# Shaping a minibinder against mouse PNPLA5

A lone tryptophan sits in a loop of the target, the PNPLA domain of mouse patatin-like phospholipase domain-containing protein 5, within a site rich in aromatic and aliphatic side chains.

Target sequence: LSFSGSGYMGLYHVGVTQCLRQRAPRLIQGARRFYGSSSGALNAMAIVFGKSADFACSNLLDLVKLVERLSLGIFHPAYGPAEHIRKKLYENLPDNCHILASQRLGISMTRWPDGKNFIVTDFATRDEFIQALICTLYLPLYCGVIPPAFRGQRFIDGALSNNLPFSDCP

The starting binder, with 68 residues and three helices: SRIRELISRILEVIREIVPDLTDEDLEELYEILERMFETGFDSNPEAYAALRRISRRILNRRIRQERQ

The predicted pose of the binder on its target:
């Protein structure tokens, strides 16, 4: 299953996910891997972790509220949305999130500066997993000037290169 | 050309989030992105200064519109 990124469309995806869990639980249980770009990665993560849609919805609503509170200073380098998102992820993700996600969640991201798409499915540490989520959510200028680093390379929002990622694993 | 396509996609998303950007604002943001792609990823005082100018212009326009 694959989830695209969209700020306010993320709430639609949360509602669809809850409906699928209630009405078609075997479809969800049958899917072995989940993929997402941008806010779609948060939705895919909620499915993989077995958390209610409230977790995904809460994180998305906090992101929207953060963007709204920063709307008049959105390009200010001292108050980047990425650091607020990082704080929320650290507060809400379990200590073993990287283990829960590895080989089950694919996170799409766009390599900077060449725009090549990468999908990451293994996460060595909690910090690394959270960094991958930051990478897929990072819109240049809006979230900051310096793209986040992941494994020695710079990445930006995955929707810019692959908004609806699919499995490439054999 | 692929970098220009990527810059255009970034600005399309930004315009959806900040719909009151003018053509002048978008031209300046485009130039900032071009320099970032050409000169690298490190913190750039010139880029931060330009972003502050654009942010102030947007804020001033919004304040004026609310007063009228």
């Amino acid at each position: 299953l694959s989830f695209s990124g969209s700020g306010y469309m993320g709430l639609y995806h949360v509602g669809v996910t809850q409906c699928l869990r209630q009405r078609a639980p075997r479809l969800i249980q049958g899917a072995r891997r989940f993929y997402g770009s941008s806010s779609g990665a948060l939705n895919a993560m909620a499915i993989v972790f077995g958390k209610s849609a409230d977790f995904a919805c809460s994180n998305l609503l906090d992101l929207v509220k953060l963007v709204e509170r920063l709307s008049l200073g959105i390009f200010h380098p001292a108050y980047g949305p990425a650091e607020h998102i990082r704080k929320k992820l650290y507060e809400n993700l379990p200590d073993n999130c990287h283990i829960l996600a590895s080989q089950r969640l694919g996170i799409s991201m766009t390599r900077w500066p060449d725009g090549k798409n990468f999908i990451v499915t293994d996460f060595a540490t909690r910090d690394e997993f959270i960094q991958a989520l930051i990478c897929t959510l990072y819109l240049p200028l809006y979230c900051g000037v310096i793209p986040p680093a992941f494994r020695g390379q710079r990445f930006i929002d995955g929707a810019l290169s692959n908004n609806l990622p699919f499995s490439d694993c054999p | 050309s692929r970098i220009r396509e990527l810059i255009s996609r970034i600005l399309e998303v930004i315009r959806e989030i900040v719909p009151d950007l003018t053509d002048e604002d978008l031209e300046e943001l485009y130039e900032i992105l071009e320099r970032m792609f050409e000169t690298g990823f490190d913190s750039n005082p010139e880029a931060y200064a330009a972003l502050r100018r654009i942010s102030r212009r947007i804020l001033n326009r919004r304040i004026r519109q609310e007063r009228q």

All structures and outcomes here come from computational prediction, and none has been confirmed by experiment. Each design makes replacements in the running best binder and is compared with it.

## Design 1

What comes of tyrosine in place of both Arg9 and Leu29, with isoleucine in place of Ser43? Arg9 hydrogen-bonds to the backbone of target Leu160, Leu29 touches target Phe75 and Leu141, and Ser43 has no stable partner.

The design underperforms severely in silico and is dropped. It cannot be placed reliably on the target, so no contacts explain the loss.

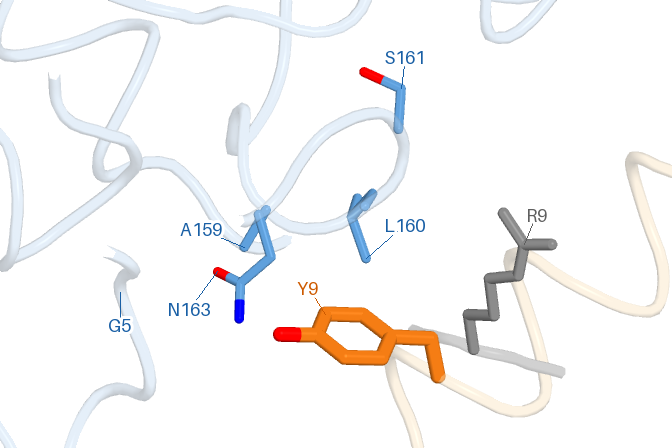
Tyrosine (orange) in place of Arg9 (gray), with target residues including Leu160 in blue. Here and below, any dashes link polar atoms that lie close in one sampled model; the text counts only contacts that most of the models share.

## Design 2

How does the binder fare with methionine in place of Leu29, asparagine in place of Leu51 and lysine in place of Ser55? Both leucines touch target Phe75 and Leu141, while Ser55 only grazes the Phe75 loop.

It is predicted to bind better and becomes the running best. Met29 keeps both contacts. On helix 3, Asn51 hydrogen-bonds to the backbone of target Leu141, and Lys55 to that of Leu141 and Tyr142 while lying along Phe75, His76 and Pro77. Pairing with exposed loop backbone probably helps, though no replacement is isolated.

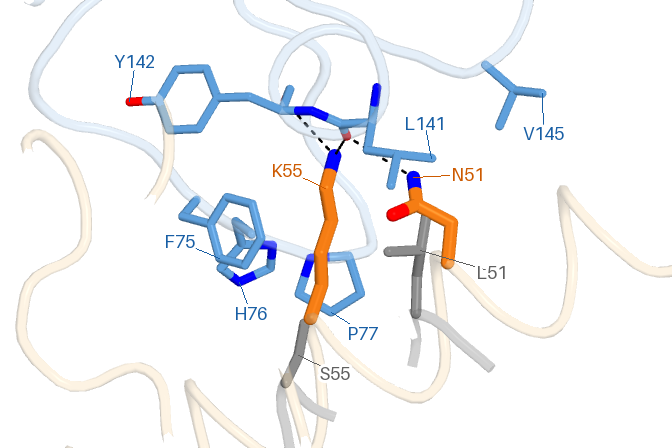
Lysine in place of Ser55 and asparagine in place of Leu51, near target Leu141 and Tyr142.

## Design 3

What follows from phenylalanine in place of Ile14, which touches target Tyr142, and glycine in place of the backbone-bonding Lys55?

The pair is predicted to be deleterious and is discarded. Phe14 spans target Leu139 through Tyr142, but Gly55 only brushes Phe75. Lost hydrogen bonds and glycine's poor helix propensity may outweigh the added packing.

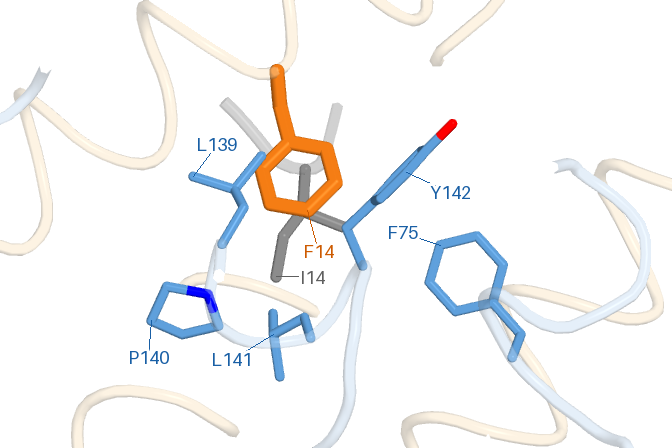
Phenylalanine in place of Ile14, near target Leu139 through Tyr142.

## Design 4

What about tyrosine in place of Ile10, tryptophan in place of Leu33 and serine in place of Arg52? On the target, Ile10 meets Pro140 and Leu160, Leu33 meets Leu141, and Arg52 skims Pro77.

Far inferior by the score, this design is dropped. No dependable arrangement emerges, so crowding by the two large rings is only a guess.

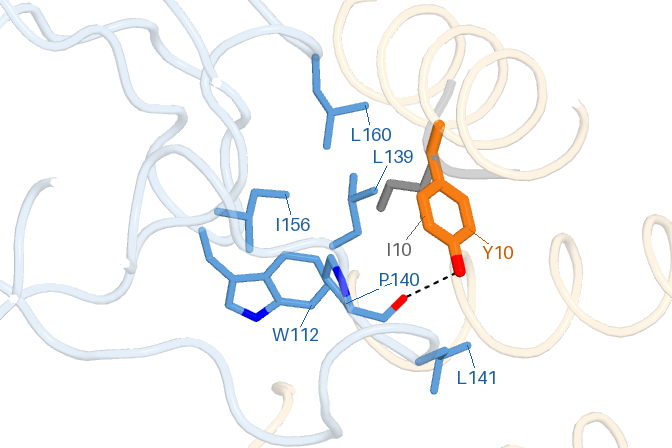
Tyrosine in place of Ile10, near target Pro140 and Leu160.

## Design 5

What happens with alanine in place of both Val13 and Gln65, and aspartate in place of Glu31? Only Val13 consistently touches the target, at Leu139.

The design slightly outperforms the running best in silico and succeeds it. Ala13 still meets Leu139 and the other two remain unengaged, leaving the gain unexplained.

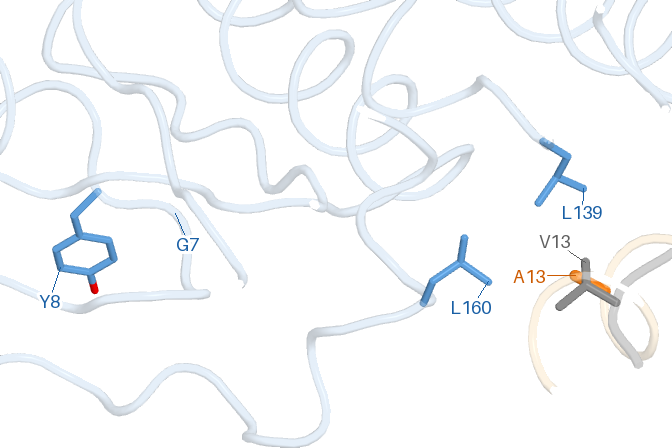
Alanine in place of Val13, near target Leu139.

## Design 6

How do glutamate in place of Asn51 and isoleucine in place of Lys55 perform? Both old residues hydrogen-bond to the backbone of the target's Leu141 loop.

The binder is predicted to bind far worse, and neither is kept. Both new residues touch target Phe75, and Ile55 also reaches Ile74, but the backbone bonds vanish. A likely cause is that neither side chain can donate a hydrogen bond to a carbonyl.

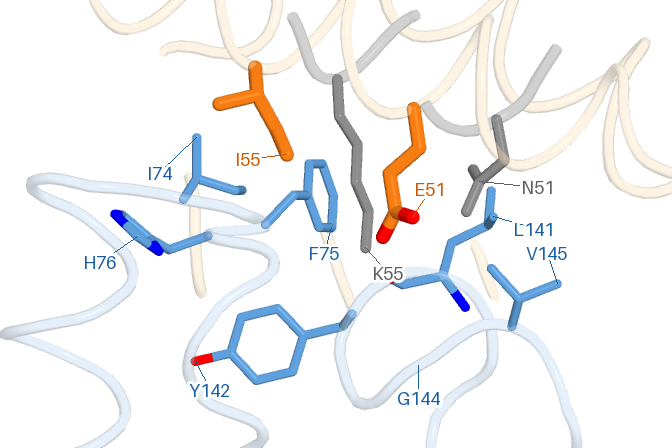
Isoleucine in place of Lys55 and glutamate in place of Asn51, near target Phe75 and Leu141.

## Design 7

What is the effect of phenylalanine in place of Met36, which rests on target Trp112 and Val145, plus valine in place of the unengaged Ser43?

The result is slightly inferior by the score and is set aside. Phe36 keeps Trp112 but trades Val145 for target Ile146 and Pro147, while Val43 finds no partner. A rigid ring may fit here less well than flexible methionine.

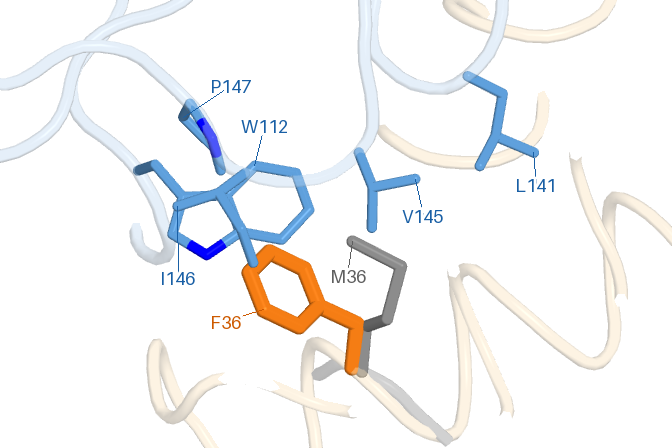
Phenylalanine in place of Met36, near target Trp112 and Pro147.

## Design 8

On helix 2, what does phenylalanine do in place of Ile32, which leans on target Leu141?

It is predicted to be neutral, so Ile32 stays. The ring adds target Val145, but binder Met36 loses that contact and binder Asn51 loses its backbone bond, perhaps cancelling the gain.

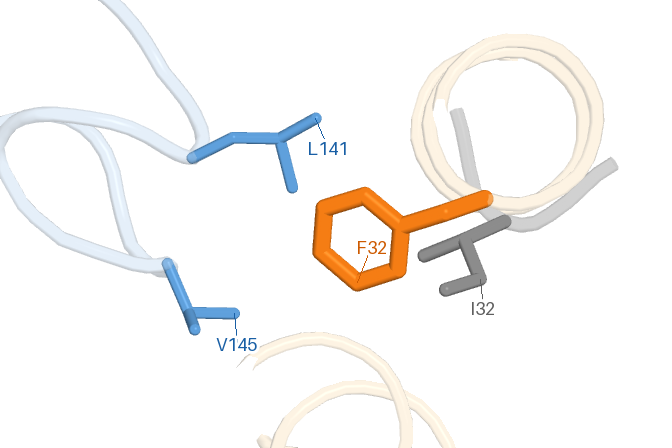
Phenylalanine in place of Ile32, near target Leu141 and Val145.

## Design 9

How does methionine fare in place of Phe37, which lies against target Trp112 and Pro113?

This replacement is predicted to be beneficial and is carried forward. Met37 has the same partners, so the contacts do not explain why; a flexible chain may simply settle more comfortably against the two rings.

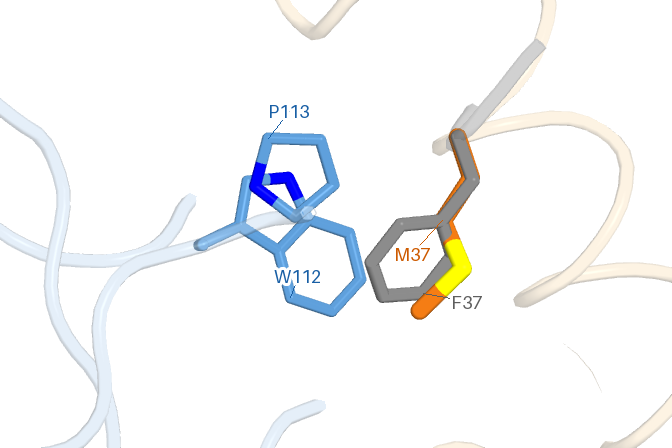
Methionine in place of Phe37, near target Trp112 and Pro113.

## Design 10

On helix 3, what comes of phenylalanine in place of Leu59, a neighbor of target Phe75?

It probably underperforms in silico, and Leu59 remains. Phe59 covers target Ile74 through Pro77, yet binder Lys55 loses its bond to Leu141 and binder Met37 leaves Pro113. The broader local contact may come at the expense of fit elsewhere.

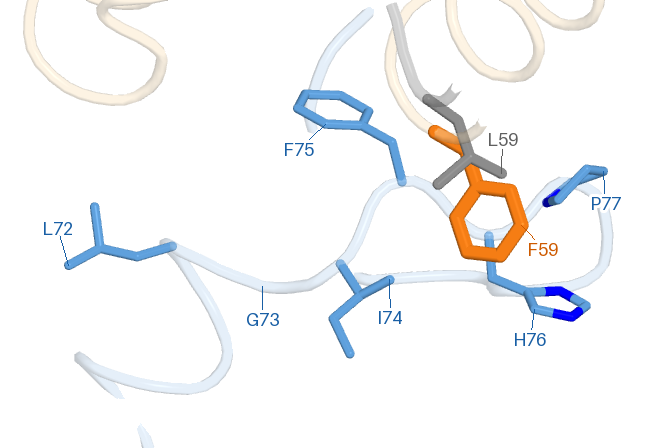
Phenylalanine in place of Leu59, near target Ile74 through Pro77.

## Design 11

What about leucine in place of Ile14, glutamine in place of Tyr48 and arginine in place of Lys55? On the target, Ile14 touches Leu139 and Tyr142, Tyr48 touches Val145 and Ile146, and Lys55 bonds to the Leu141 and Tyr142 backbone.

The design is level by the score and is not adopted. Leu14 adds Leu141, Gln48 keeps only Val145, and Arg55 preserves the backbone bonds, suggesting that either long, cationic donor can serve.

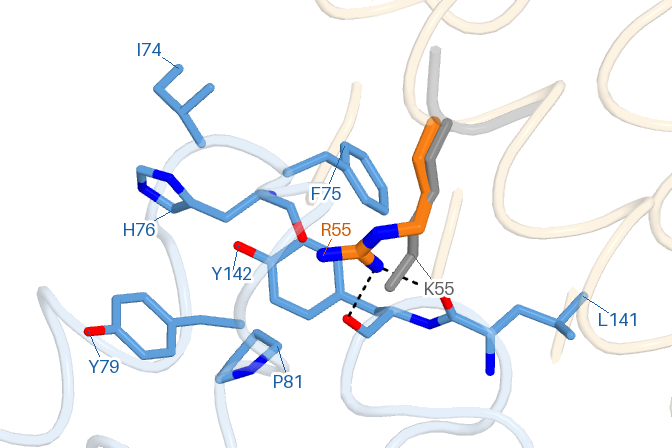
Arginine in place of Lys55, near target Leu141 and Tyr142.

## Design 12

What follows from arginine in place of Glu5, which has no lasting target contact, and valine in place of Ile58, which touches target Phe75?

Superior by the score, this becomes the running best. Arg5 stays unengaged and Val58 keeps Phe75, which binder Leu21 and Ile54 now also reach. The smaller valine may let its neighbors close in, though the charge reversal could also matter.

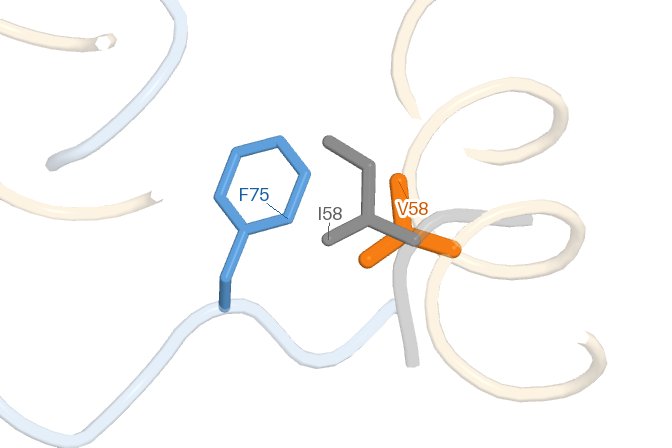
Valine in place of Ile58, near target Phe75.

## Design 13

What does glutamate do in place of Tyr48, which covers target Val145 and Ile146?

The binder is predicted to bind slightly better, and Glu48 is kept. It touches only Val145, so a ring seems unnecessary here, although the contacts do not account for the gain.

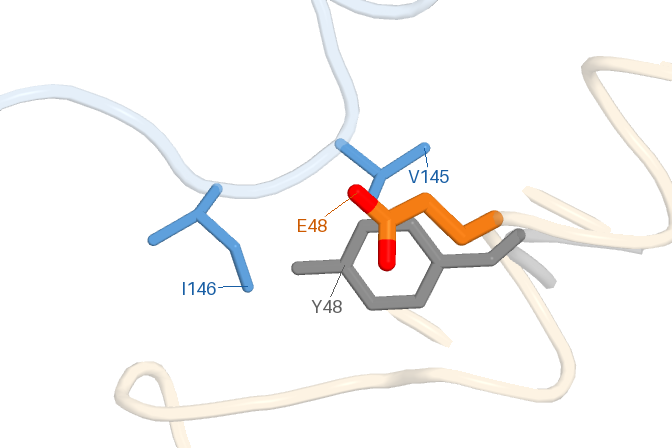
Glutamate in place of Tyr48, near target Val145 and Ile146.

## Design 14

How do phenylalanine in place of Leu6 and valine in place of Ile54 perform? Leu6, on helix 1, only skims the target around Thr110, Gly115 and Ile156, and Ile54 grazes target Phe75.

The design outperforms the running best in silico, and both are retained. Phe6 nestles against target Thr110, Trp112, Gly115 and Ile156, Val54 stays marginal, and binder Arg62 gains a bond to the backbone of target Gly73. The ring plausibly fills space that leucine leaves open, though it is not tested alone.

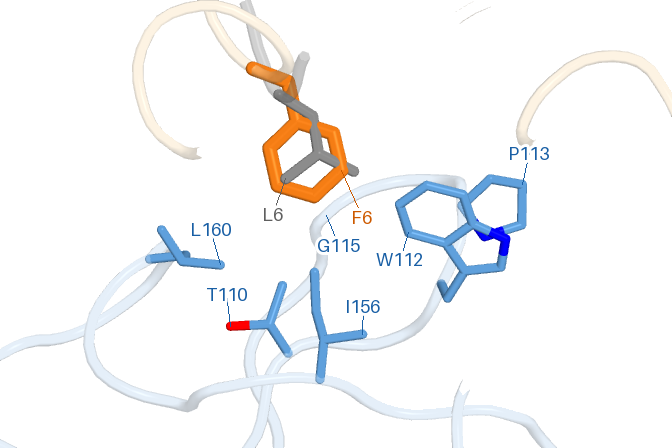
Phenylalanine in place of Leu6, near target Thr110, Trp112 and Ile156.

## Design 15

What happens with isoleucine in place of Ser43, a loop residue that brushes target Ile146?

The replacement is predicted to be neutral and is left out. Ile43 forms no lasting contact, which suggests that this position contributes little.

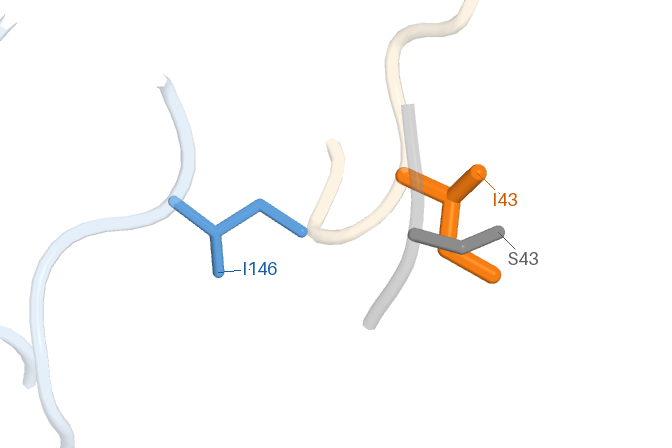
Isoleucine in place of Ser43, near target Ile146.

## Design 16

How does methionine fare in place of Ile10, which sits against target Pro140 and Leu160?

The two perform about equally in silico, so Ile10 stays. Met10 keeps both partners and adds target Trp112, but binder Phe6 loses that tryptophan, possibly making an even trade.

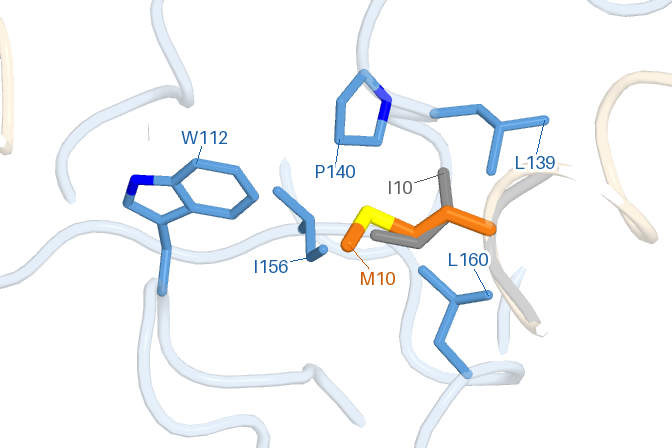
Methionine in place of Ile10, near target Trp112, Pro140 and Leu160.

## Design 17

What comes of isoleucine in place of Met36 and tyrosine in place of Glu48? Both old residues touch target Val145, and Met36 also meets Trp112.

The binder is predicted to bind worse, and neither is adopted. Ile36 holds only Trp112, while Tyr48 regains target Ile146. Isoleucine's shorter reach and the undoing of design 13 may both contribute.

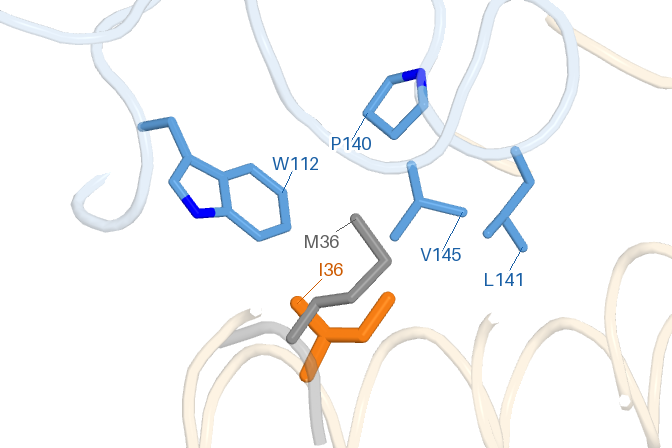
Isoleucine in place of Met36, near target Trp112 and Val145.

## What this target wants

The overall best is design 14, which also carries the replacements from designs 2, 5, 9, 12 and 13 and is predicted to bind far better than the start.

Its sequence: SRIRRFISRILEAIREIVPDLTDEDLEEMYDILERMMETGFDSNPEAEAANRRVKRRVLNRRIRAERQ

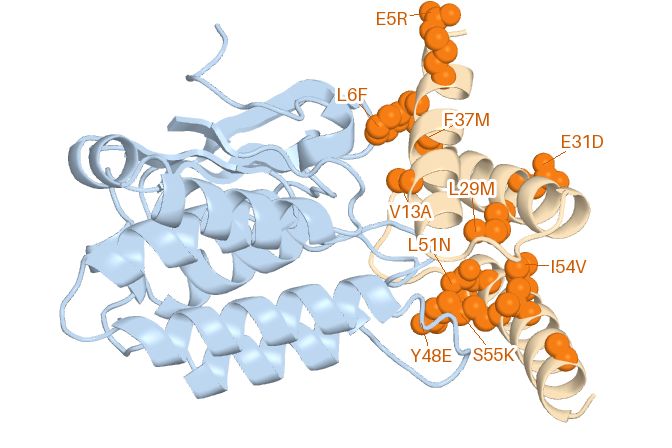
The final complex, with the target pale blue, the binder pale orange and side chains that differ from the start as orange spheres.

The predictions favor hydrogen-bond donors facing the backbone of target Leu141 and Tyr142: asparagine at binder position 51, and lysine or perhaps arginine at 55. Around them, they favor nonpolar packing. Binder Phe6 and the flexible Met36 and Met37 flank target Trp112, binder Ile10 meets Pro140 and Leu160, and binder Met29 and Val58 lie against Phe75. Binder Arg9 and Arg62 add backbone bonds, and position 48 slightly prefers glutamate to tyrosine.

The predictions disfavor removing the donors at 51 and 55, and adding aromatic bulk at 9, 10, 29, 33 or 36, although that evidence comes from combined replacements. Phenylalanine is also less favored at 37, and probably at 59, where it touches more of the target without improving the design.